# Minibinder variants against a nuclear transport factor 2 family protein

The target was a nuclear transport factor 2 family protein from Bacteroidota.

Target sequence: MKKLFTILFLSITTIALAQTDHEQIKTTINQVFDGMRKNDTTLIRQVLYPSCFLKSIIKDKNGEVKLQEDPISGWLKSVGTKREGVVLDERLTAYDIKIDGEMAIAWTPYEFYINDKFNHCGVDVFTLIKTDKGWKIAGIVDTRRKENCK

Starting binder sequence: GVEYTPEQREILEEIRERADDDDTSDAYRAYLRIFLRAADRGTVDSDLASELLDAYNDLDAEDQAEFREKAERLRRAGPDPIFGSYYIVVDR

Folding the sequences together gives this model.
Amino acid sequence: MKKLFTILFLSITTIALAQTDHEQIKTTINQVFDGMRKNDTTLIRQVLYPSCFLKSIIKDKNGEVKLQEDPISGWLKSVGTKREGVVLDERLTAYDIKIDGEMAIAWTPYEFYINDKFNHCGVDVFTLIKTDKGWKIAGIVDTRRKENCK
Amino acid sequence: GVEYTPEQREILEEIRERADDDDTSDAYRAYLRIFLRAADRGTVDSDLASELLDAYNDLDAEDQAEFREKAERLRRAGPDPIFGSYYIVVDR
């Protein structure tokens, strides 16, 4: 009886360590959107790698696909501006995470709500790097659409 | 009403002229007019945030980039509770 309990404890501990990177990456990504909901840029900055980029896939006036860069500093200023009765609520609907040592990518479909009113959807793609202070987001690329959501 | 600096008022007038320009796309004109309504109110509630976000996401890349430059000028020219936020906030 005692020996069975000891073995089970060690097995649980080993499994938890093996799953830590995947769960850490999910927690890191979710901290961005928790910060957005709270207008808390300190929370977001904690998980951004220095020189993190934010880019969007968008069409130009001729319908040609371009990669548009959005400055992180402007995004953080916007998120940190509280507007009474307004909650910026980006909801991730899935996580598809690939890990190679200290590098990870995450494909995360999303739905964007203002309060509980649906606004748009798309996909966020995260590039992450594992540092001595944990997983950090090195870049974000998104798409946005109003159709074919959910 | 919000008190704007003289420089901000000049930029808002440029935006008004852009909205009235025959060359301006229908999507951009619609966005600029919603933005000017927000600027006149000086606040953004959830309905207006939704209107801004919806209209912004209808813009093509050139119109988004052009407006982002105007919003940055507004932010540098004085208090910025509204101006720089709309196109970037709507990104997430």
């Amino acid at each position: 009886m005692k020996k069975l309990f000891t073995i089970l404890f060690l097995s649980i501990t080993t499994i938890a360590l093996a799953q830590t990177d995947h769960e850490q990456i999910k927690t890191t990504i979710n901290q961005v959107f928790d910060g957005m909901r709270k207008n808390d840029t300190t929370l977001i900055r904690q998980v951004l790698y220095p020189s993190c980029f934010l880019k969007s896939i968008i069409k130009d006036k001729n319908g040609e696909v371009k990669l548009q860069e959005d400055p992180i500093s402007g995004w953080l200023k916007s998120v940190g501006t509280k507007r009474e009765g307004v909650v910026l609520d980006e909801r991730l609907t899935a996580y598809d995470i690939k890990i190679d040592g200290e590098m990870a990518i995450a494909w995360t479909p999303y739905e964007f709500y203002i309060n509980d009113k649906f606004n748009h959807c798309g996909v966020d793609v995260f590039t992450l790097i594992k540092t001595d202070k944990g997983w950090k987001i090195a870049g974000i690329v998104d798409t946005r659409r109003k159709e074919n959501c959910k | 009403g919000v008190e704007y600096t003289p420089e901000q008022r000049e930029i808002l007038e440029e935006i008004r002229e852009r909205a009235d320009d025959d060359d301006t796309s229908d999507a951009y004109r619609a966005y600029l007019r919603i933005f000017l309504r927000a600027a006149d109110r000086g606040t953004v509630d959830s309905d207006l945030a939704s209107e801004l976000l919806d209209a912004y996401n209808d813009l093509d890349a050139e119109d988004q980039a052009e407006f982002r430059e105007k919003a940055e000028r507004l932010r540098r020219a004085g208090p910025d509770p509204i101006f720089g936020s709309y196109y970037i906030v709507v990104d997430r």

Every structure and binding outcome here is a prediction from a computed model, not a measurement.

## Round 1: D91A

The D91A variant's predicted binding was stronger than that of the starting design. In binder helix 5, D91 had formed a salt bridge with target R144 but also sat near the negatively charged target D142. Alanine only grazed target W75, S78, L88 and R144, while binder R92 gained a salt bridge to target E90 and binder F83 settled against target T81. Relief of charge repulsion probably outweighed the lost salt bridge. The variant became the parent, the best design so far and the base for further mutations.

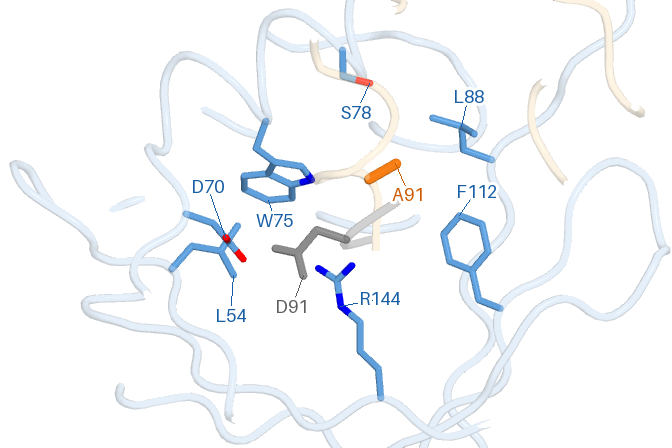
D91A, with the old side chain in gray, the new one in orange and target residues, including W75, S78, L88 and R144, in blue. In every panel, a dashed line is a polar contact in that particular model; the text follows the consensus of the predictions, so the two can differ.

## Round 2: R68H

The R68H variant was predicted to engage the target less strongly than the parent did. From helix 4, arginine had lain against target Q68, hydrogen-bonded to the backbone of target E69 and paired with target D70. Histidine, shorter and mostly uncharged, traded these for contact with target P71. Contacts elsewhere also shifted, but the missing salt bridge was a likely cost. R68 stayed.

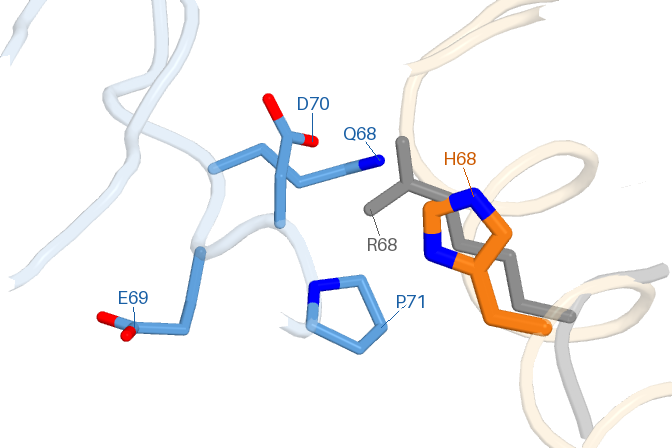
R68H beside target Q68, E69, D70 and P71.

## Round 3: S46V

Modeled binding for S46V was worse than the parent's. The helix 3 serine had only brushed target G85, V86, I114 and N115, whereas valine pressed against V86 and N115. Elsewhere, however, binder F83 lost target T81, and binder Y87 lost target K77 and S78. The branched side chain may have shifted the binder at the expense of those contacts. The mutation was dropped.

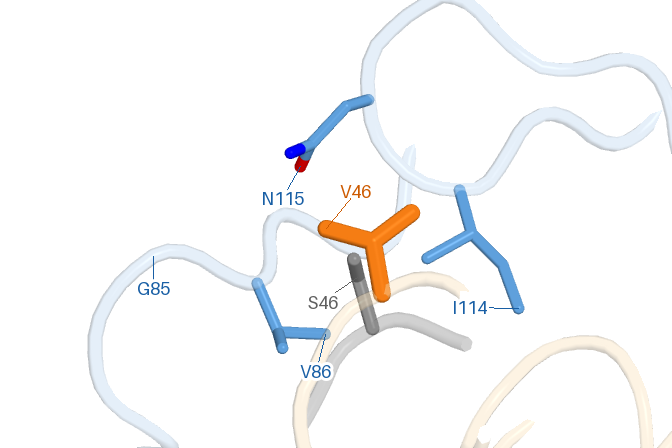
S46V with target G85, V86, I114 and N115.

## Round 4: D54S

The D54S variant, set against the parent, was a stronger predicted binder. This helix 3 position kept its backbone hydrogen bond to target K146, while its side chain exchanged a salt bridge with that lysine for a hydrogen bond. Binder S50 also gained a hydrogen bond to target N119. Since binder D58 could pair with K146 too, the charge at position 54 may have been dispensable, and a smaller polar group a better fit. D54S was carried forward.

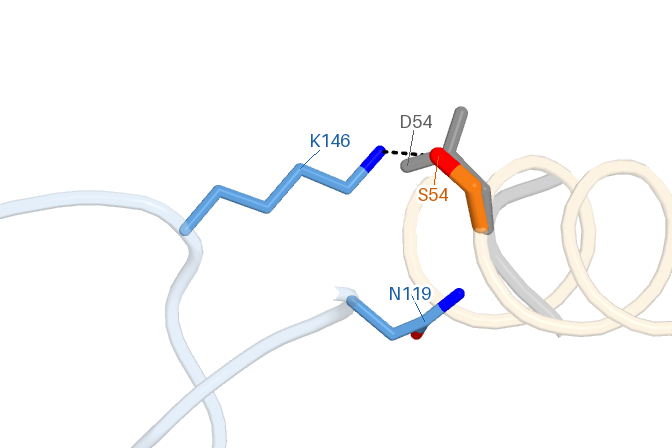
D54S next to target N119 and K146.

## Round 5: R92Y

The computed effect of R92Y was neutral for binding. The binder's terminal arginine had formed salt bridges with target E90, D124 and D142 and a hydrogen bond with target Y110, though it lay near the positive target R144. Tyrosine instead rested against target M36, W75 and F112, with a backbone hydrogen bond to R144. Hydrophobic packing apparently made up for the lost charge pairing. The parent kept R92.

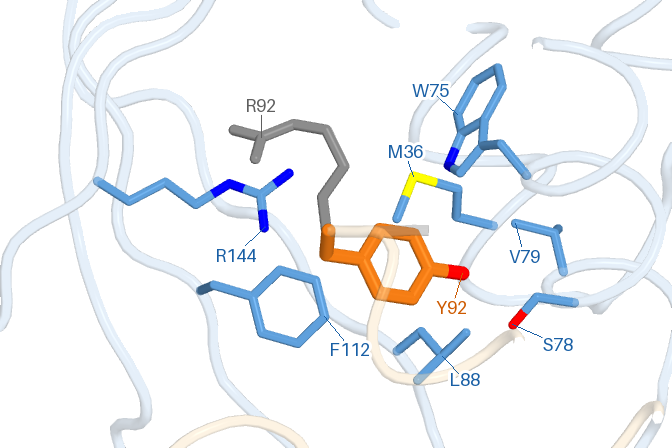
R92Y among target residues including M36, W75, F112 and R144.

## Round 6: S46A

For the S46A variant, predicted binding was on par with the parent's. Alanine, like serine, only skimmed target G85, V86, I114 and N115, and binder R92 picked up contact with target F112. The serine hydroxyl therefore seemed to contribute little. The parent was unchanged.

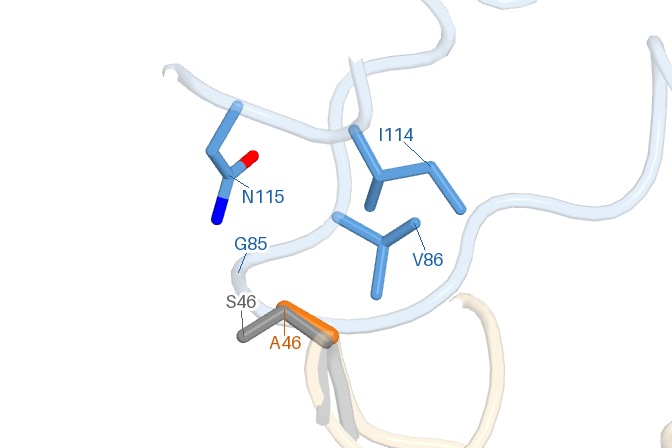
S46A near target G85, V86, I114 and N115.

## Round 7: I88Q

In the model, the I88Q variant engaged the target about as strongly as the parent did. Isoleucine in helix 5 had leaned on target R83 and L88. Glutamine lay against target S78 instead and made a backbone hydrogen bond to it, which may have offset the lost packing. I88 was retained.

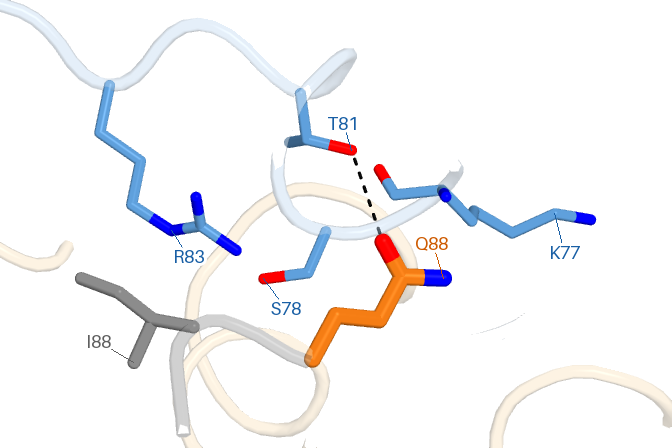
I88Q with target K77, S78, T81 and R83, the parent laid onto the variant's pose.

## Round 8: S85D and Y87M

Predicted binding for S85D with Y87M was about equal to the parent's. Both positions lay in helix 5. Residue 85 hardly reached target R83 as either serine or aspartate. Y87 had contacted target K77 and S78, with a backbone hydrogen bond to S78, and methionine kept only the packing against S78. Neither mutation was tested alone, so opposing effects could not be excluded. Neither was kept.

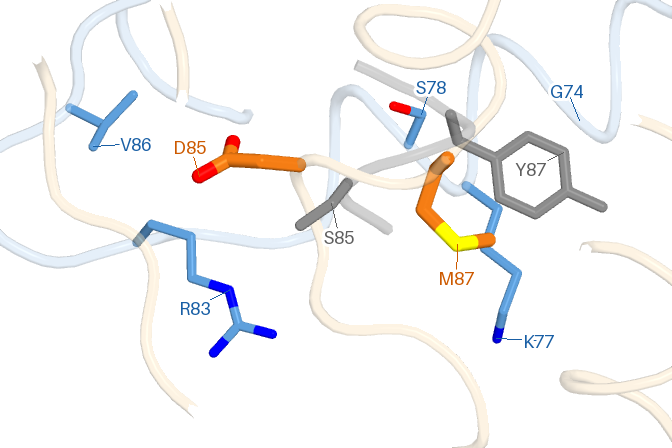
S85D and Y87M with target G74, K77, S78, R83 and V86.

## Round 9: A61L

Compared with the parent, the A61L variant was a far weaker predicted binder. Alanine in helix 4 had nestled against target I58 and D60, close enough for a hydrogen bond between its backbone and that of target K59. Leucine contacted target I58, K66 and Q68, but the backbone bond was gone. Binder Q64 also lost target I58, and binder R68 lost its bond to target E69. The larger side chain probably held the backbones apart. A61 stayed.

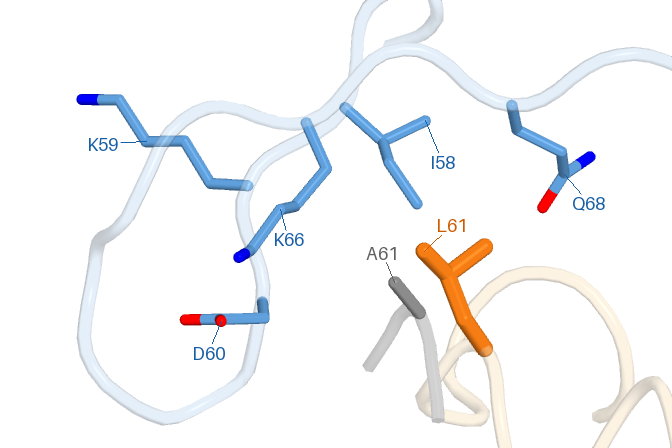
A61L beside target I58, K59, D60, K66 and Q68.

## Round 10: V89E

The predicted effect of V89E was strongly unfavorable for binding. Valine in helix 5 had made only glancing contact with target R144, and the variant could not be placed reliably on the target, so the contacts did not explain the loss. One possibility was that a charge here disturbed the binder's own packing. The mutation was discarded.

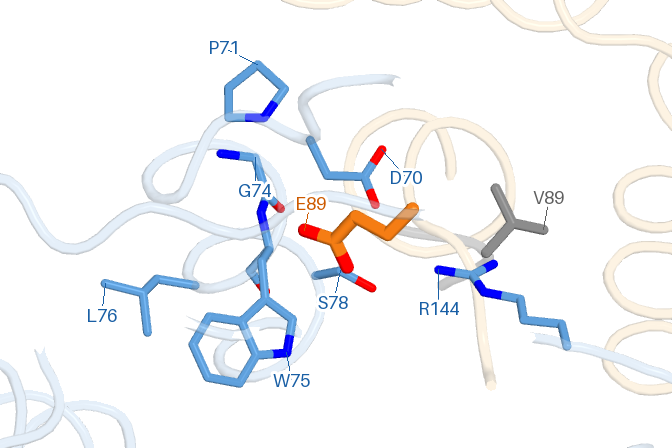
The V89E variant laid onto the parent's pose, with target residues including W75, S78 and R144.

## Round 11: S46A and S50W

With S46A and S50W together, predicted binding was stronger than the parent's. S50 in helix 3 had hydrogen-bonded only to target N119. Tryptophan kept the backbone bond to N119, spread across target I114, K117, F118 and N119, and hydrogen-bonded to the F118 backbone. Its broad ring and NH donor seemed well matched to this strand surface. Because S46A alone had been neutral in the same parent, S50W most likely supplied the gain. Both mutations were carried forward.

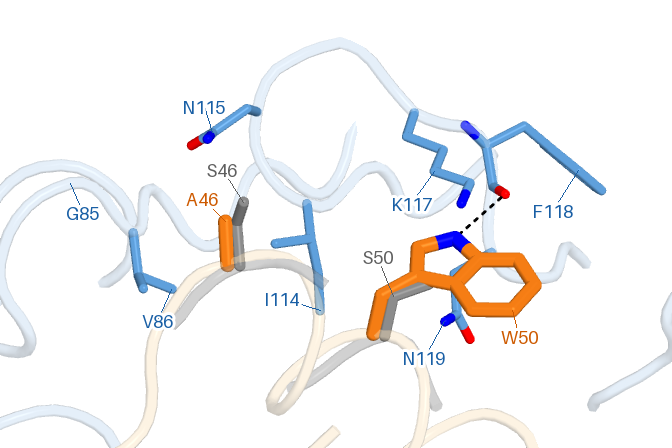
S46A and S50W with target residues including I114, N115, K117, F118 and N119.

## Round 12: L59V

The L59V variant was expected to engage the target about as strongly as the parent did. Leucine and valine in this binder loop both made only marginal contact with target I58, so shortening the side chain presumably changed little. L59 remained.

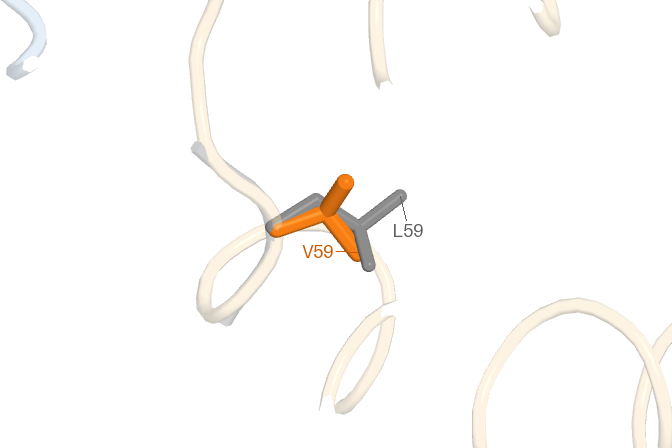
L59V, with no target residue close enough to be drawn.

## Round 13: A91P

Computed binding for A91P was roughly level with the parent's. Alanine had lightly touched target W75 and S78. Proline met target F112 and made a backbone hydrogen bond to W75, without a net benefit. Like alanine, it placed no negative charge near target D142, which may have mattered more than added contact. The parent kept A91.

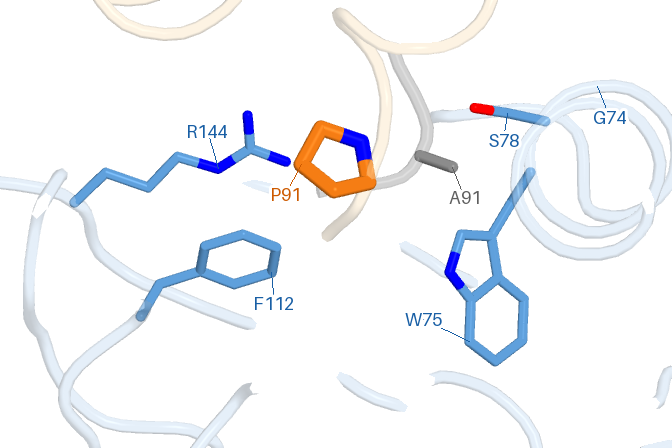
A91P among target G74, W75, S78, F112 and R144.

## Round 14: W50V

The W50V variant, set against the parent, was a much weaker predicted binder. Valine still reached target I114 and K117 but lost the packing and hydrogen bonds with target F118 and N119. Nearby, binder L53 left target F112 and N119 for I114. Hydrophobic character alone appeared insufficient without tryptophan's reach and hydrogen bonding. W50 was retained.

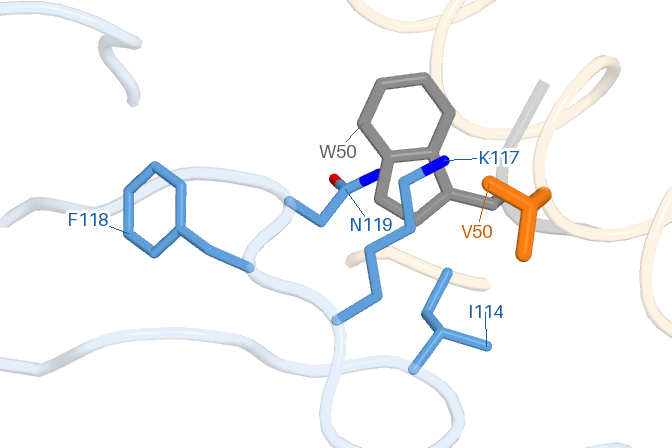
W50V next to target I114, K117, F118 and N119.

## Round 15: D80S

The modeled effect of D80S was neutral for binding. The aspartate, in a binder loop, had formed a salt bridge with target K77, whereas serine made no consistent target contact. Salt bridges exposed to water often contribute little, which may have been the case here. The mutation was not adopted.

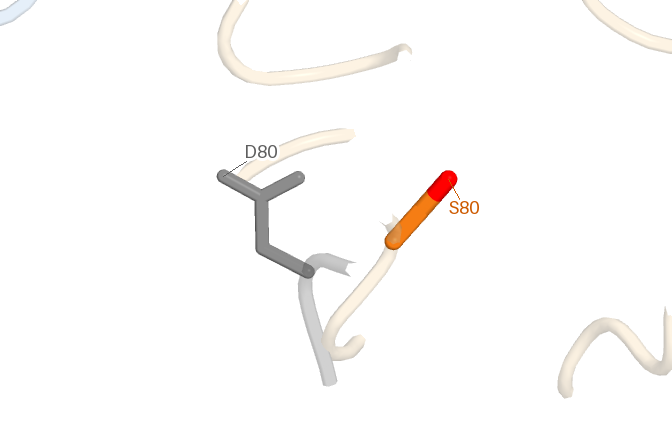
D80S, with the parent laid onto the variant's pose and no target residue near enough to be drawn.

## Round 16: I88N

The I88N variant's predicted binding was far weaker than the parent's. Isoleucine had rested against target R83 and L88 and made a backbone hydrogen bond to target S78. With asparagine, no dependable bound arrangement emerged. Polarity alone could not account for this, since glutamine had been tolerated in an earlier parent. Asparagine's shorter reach or poorer fit to a helix may have been responsible. I88 stayed.

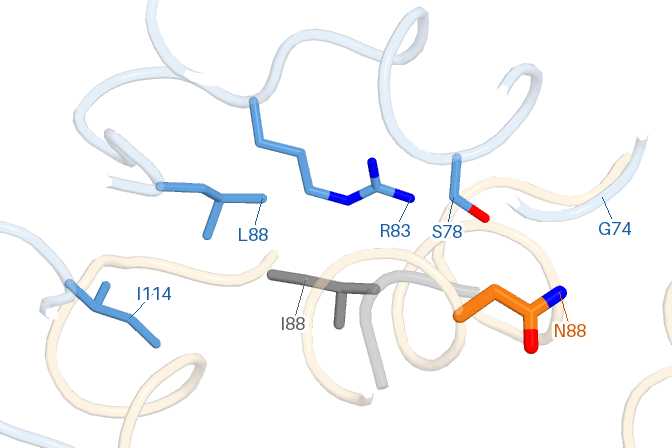
I88N with target G74, S78, R83, L88 and I114.

## The best design

The best design came from round 11 and carried S46A, S50W, D54S and D91A. It was predicted to bind far better than the starting design, and its interface was modeled with confidence.

Final binder sequence: GVEYTPEQREILEEIRERADDDDTSDAYRAYLRIFLRAADRGTVDADLAWELLSAYNDLDAEDQAEFREKAERLRRAGPDPIFGSYYIVVAR

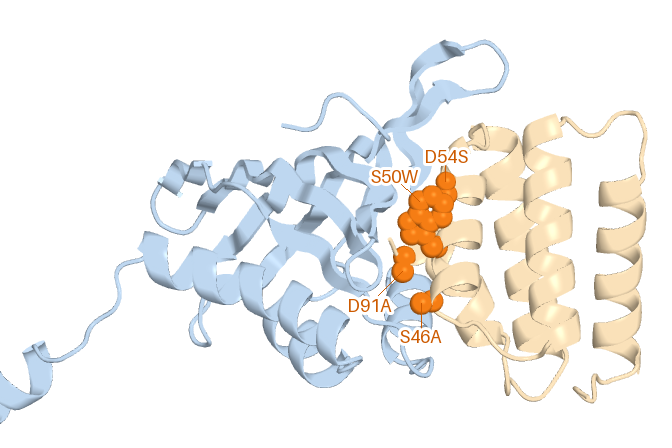
The whole final complex, with the target in pale blue, the binder in pale orange and side chains that differ from the start as orange spheres.

## What the predictions favored

In binder helix 3, the predictions favored tryptophan at position 50, covering target I114 and K117 to N119, with L53 alongside on target F112. Serine was preferred to aspartate at position 54, facing target K146, while binder D58 supplied the salt bridge. Position 46 suited a small residue, serine or alanine.

In helix 4, they favored alanine at position 61, which allowed backbone pairing with target K59, and arginine at position 68 to reach target D70.

In helix 5 and the terminus, they favored isoleucine or glutamine at position 88, valine over glutamate at 89, and uncharged alanine or proline at 91. Position 92 could use either arginine against target E90, D124 and D142 or tyrosine against target M36, W75 and F112. Binder positions 59 and 80 tolerated the changes tried, as did 85 and 87 together.

The binder choices to avoid, by these predictions, were above all valine in place of W50, a bulky leucine at 61, asparagine at 88 and glutamate at 89. Valine at 46, histidine at 68 and aspartate at 54 or 91 were also disfavored.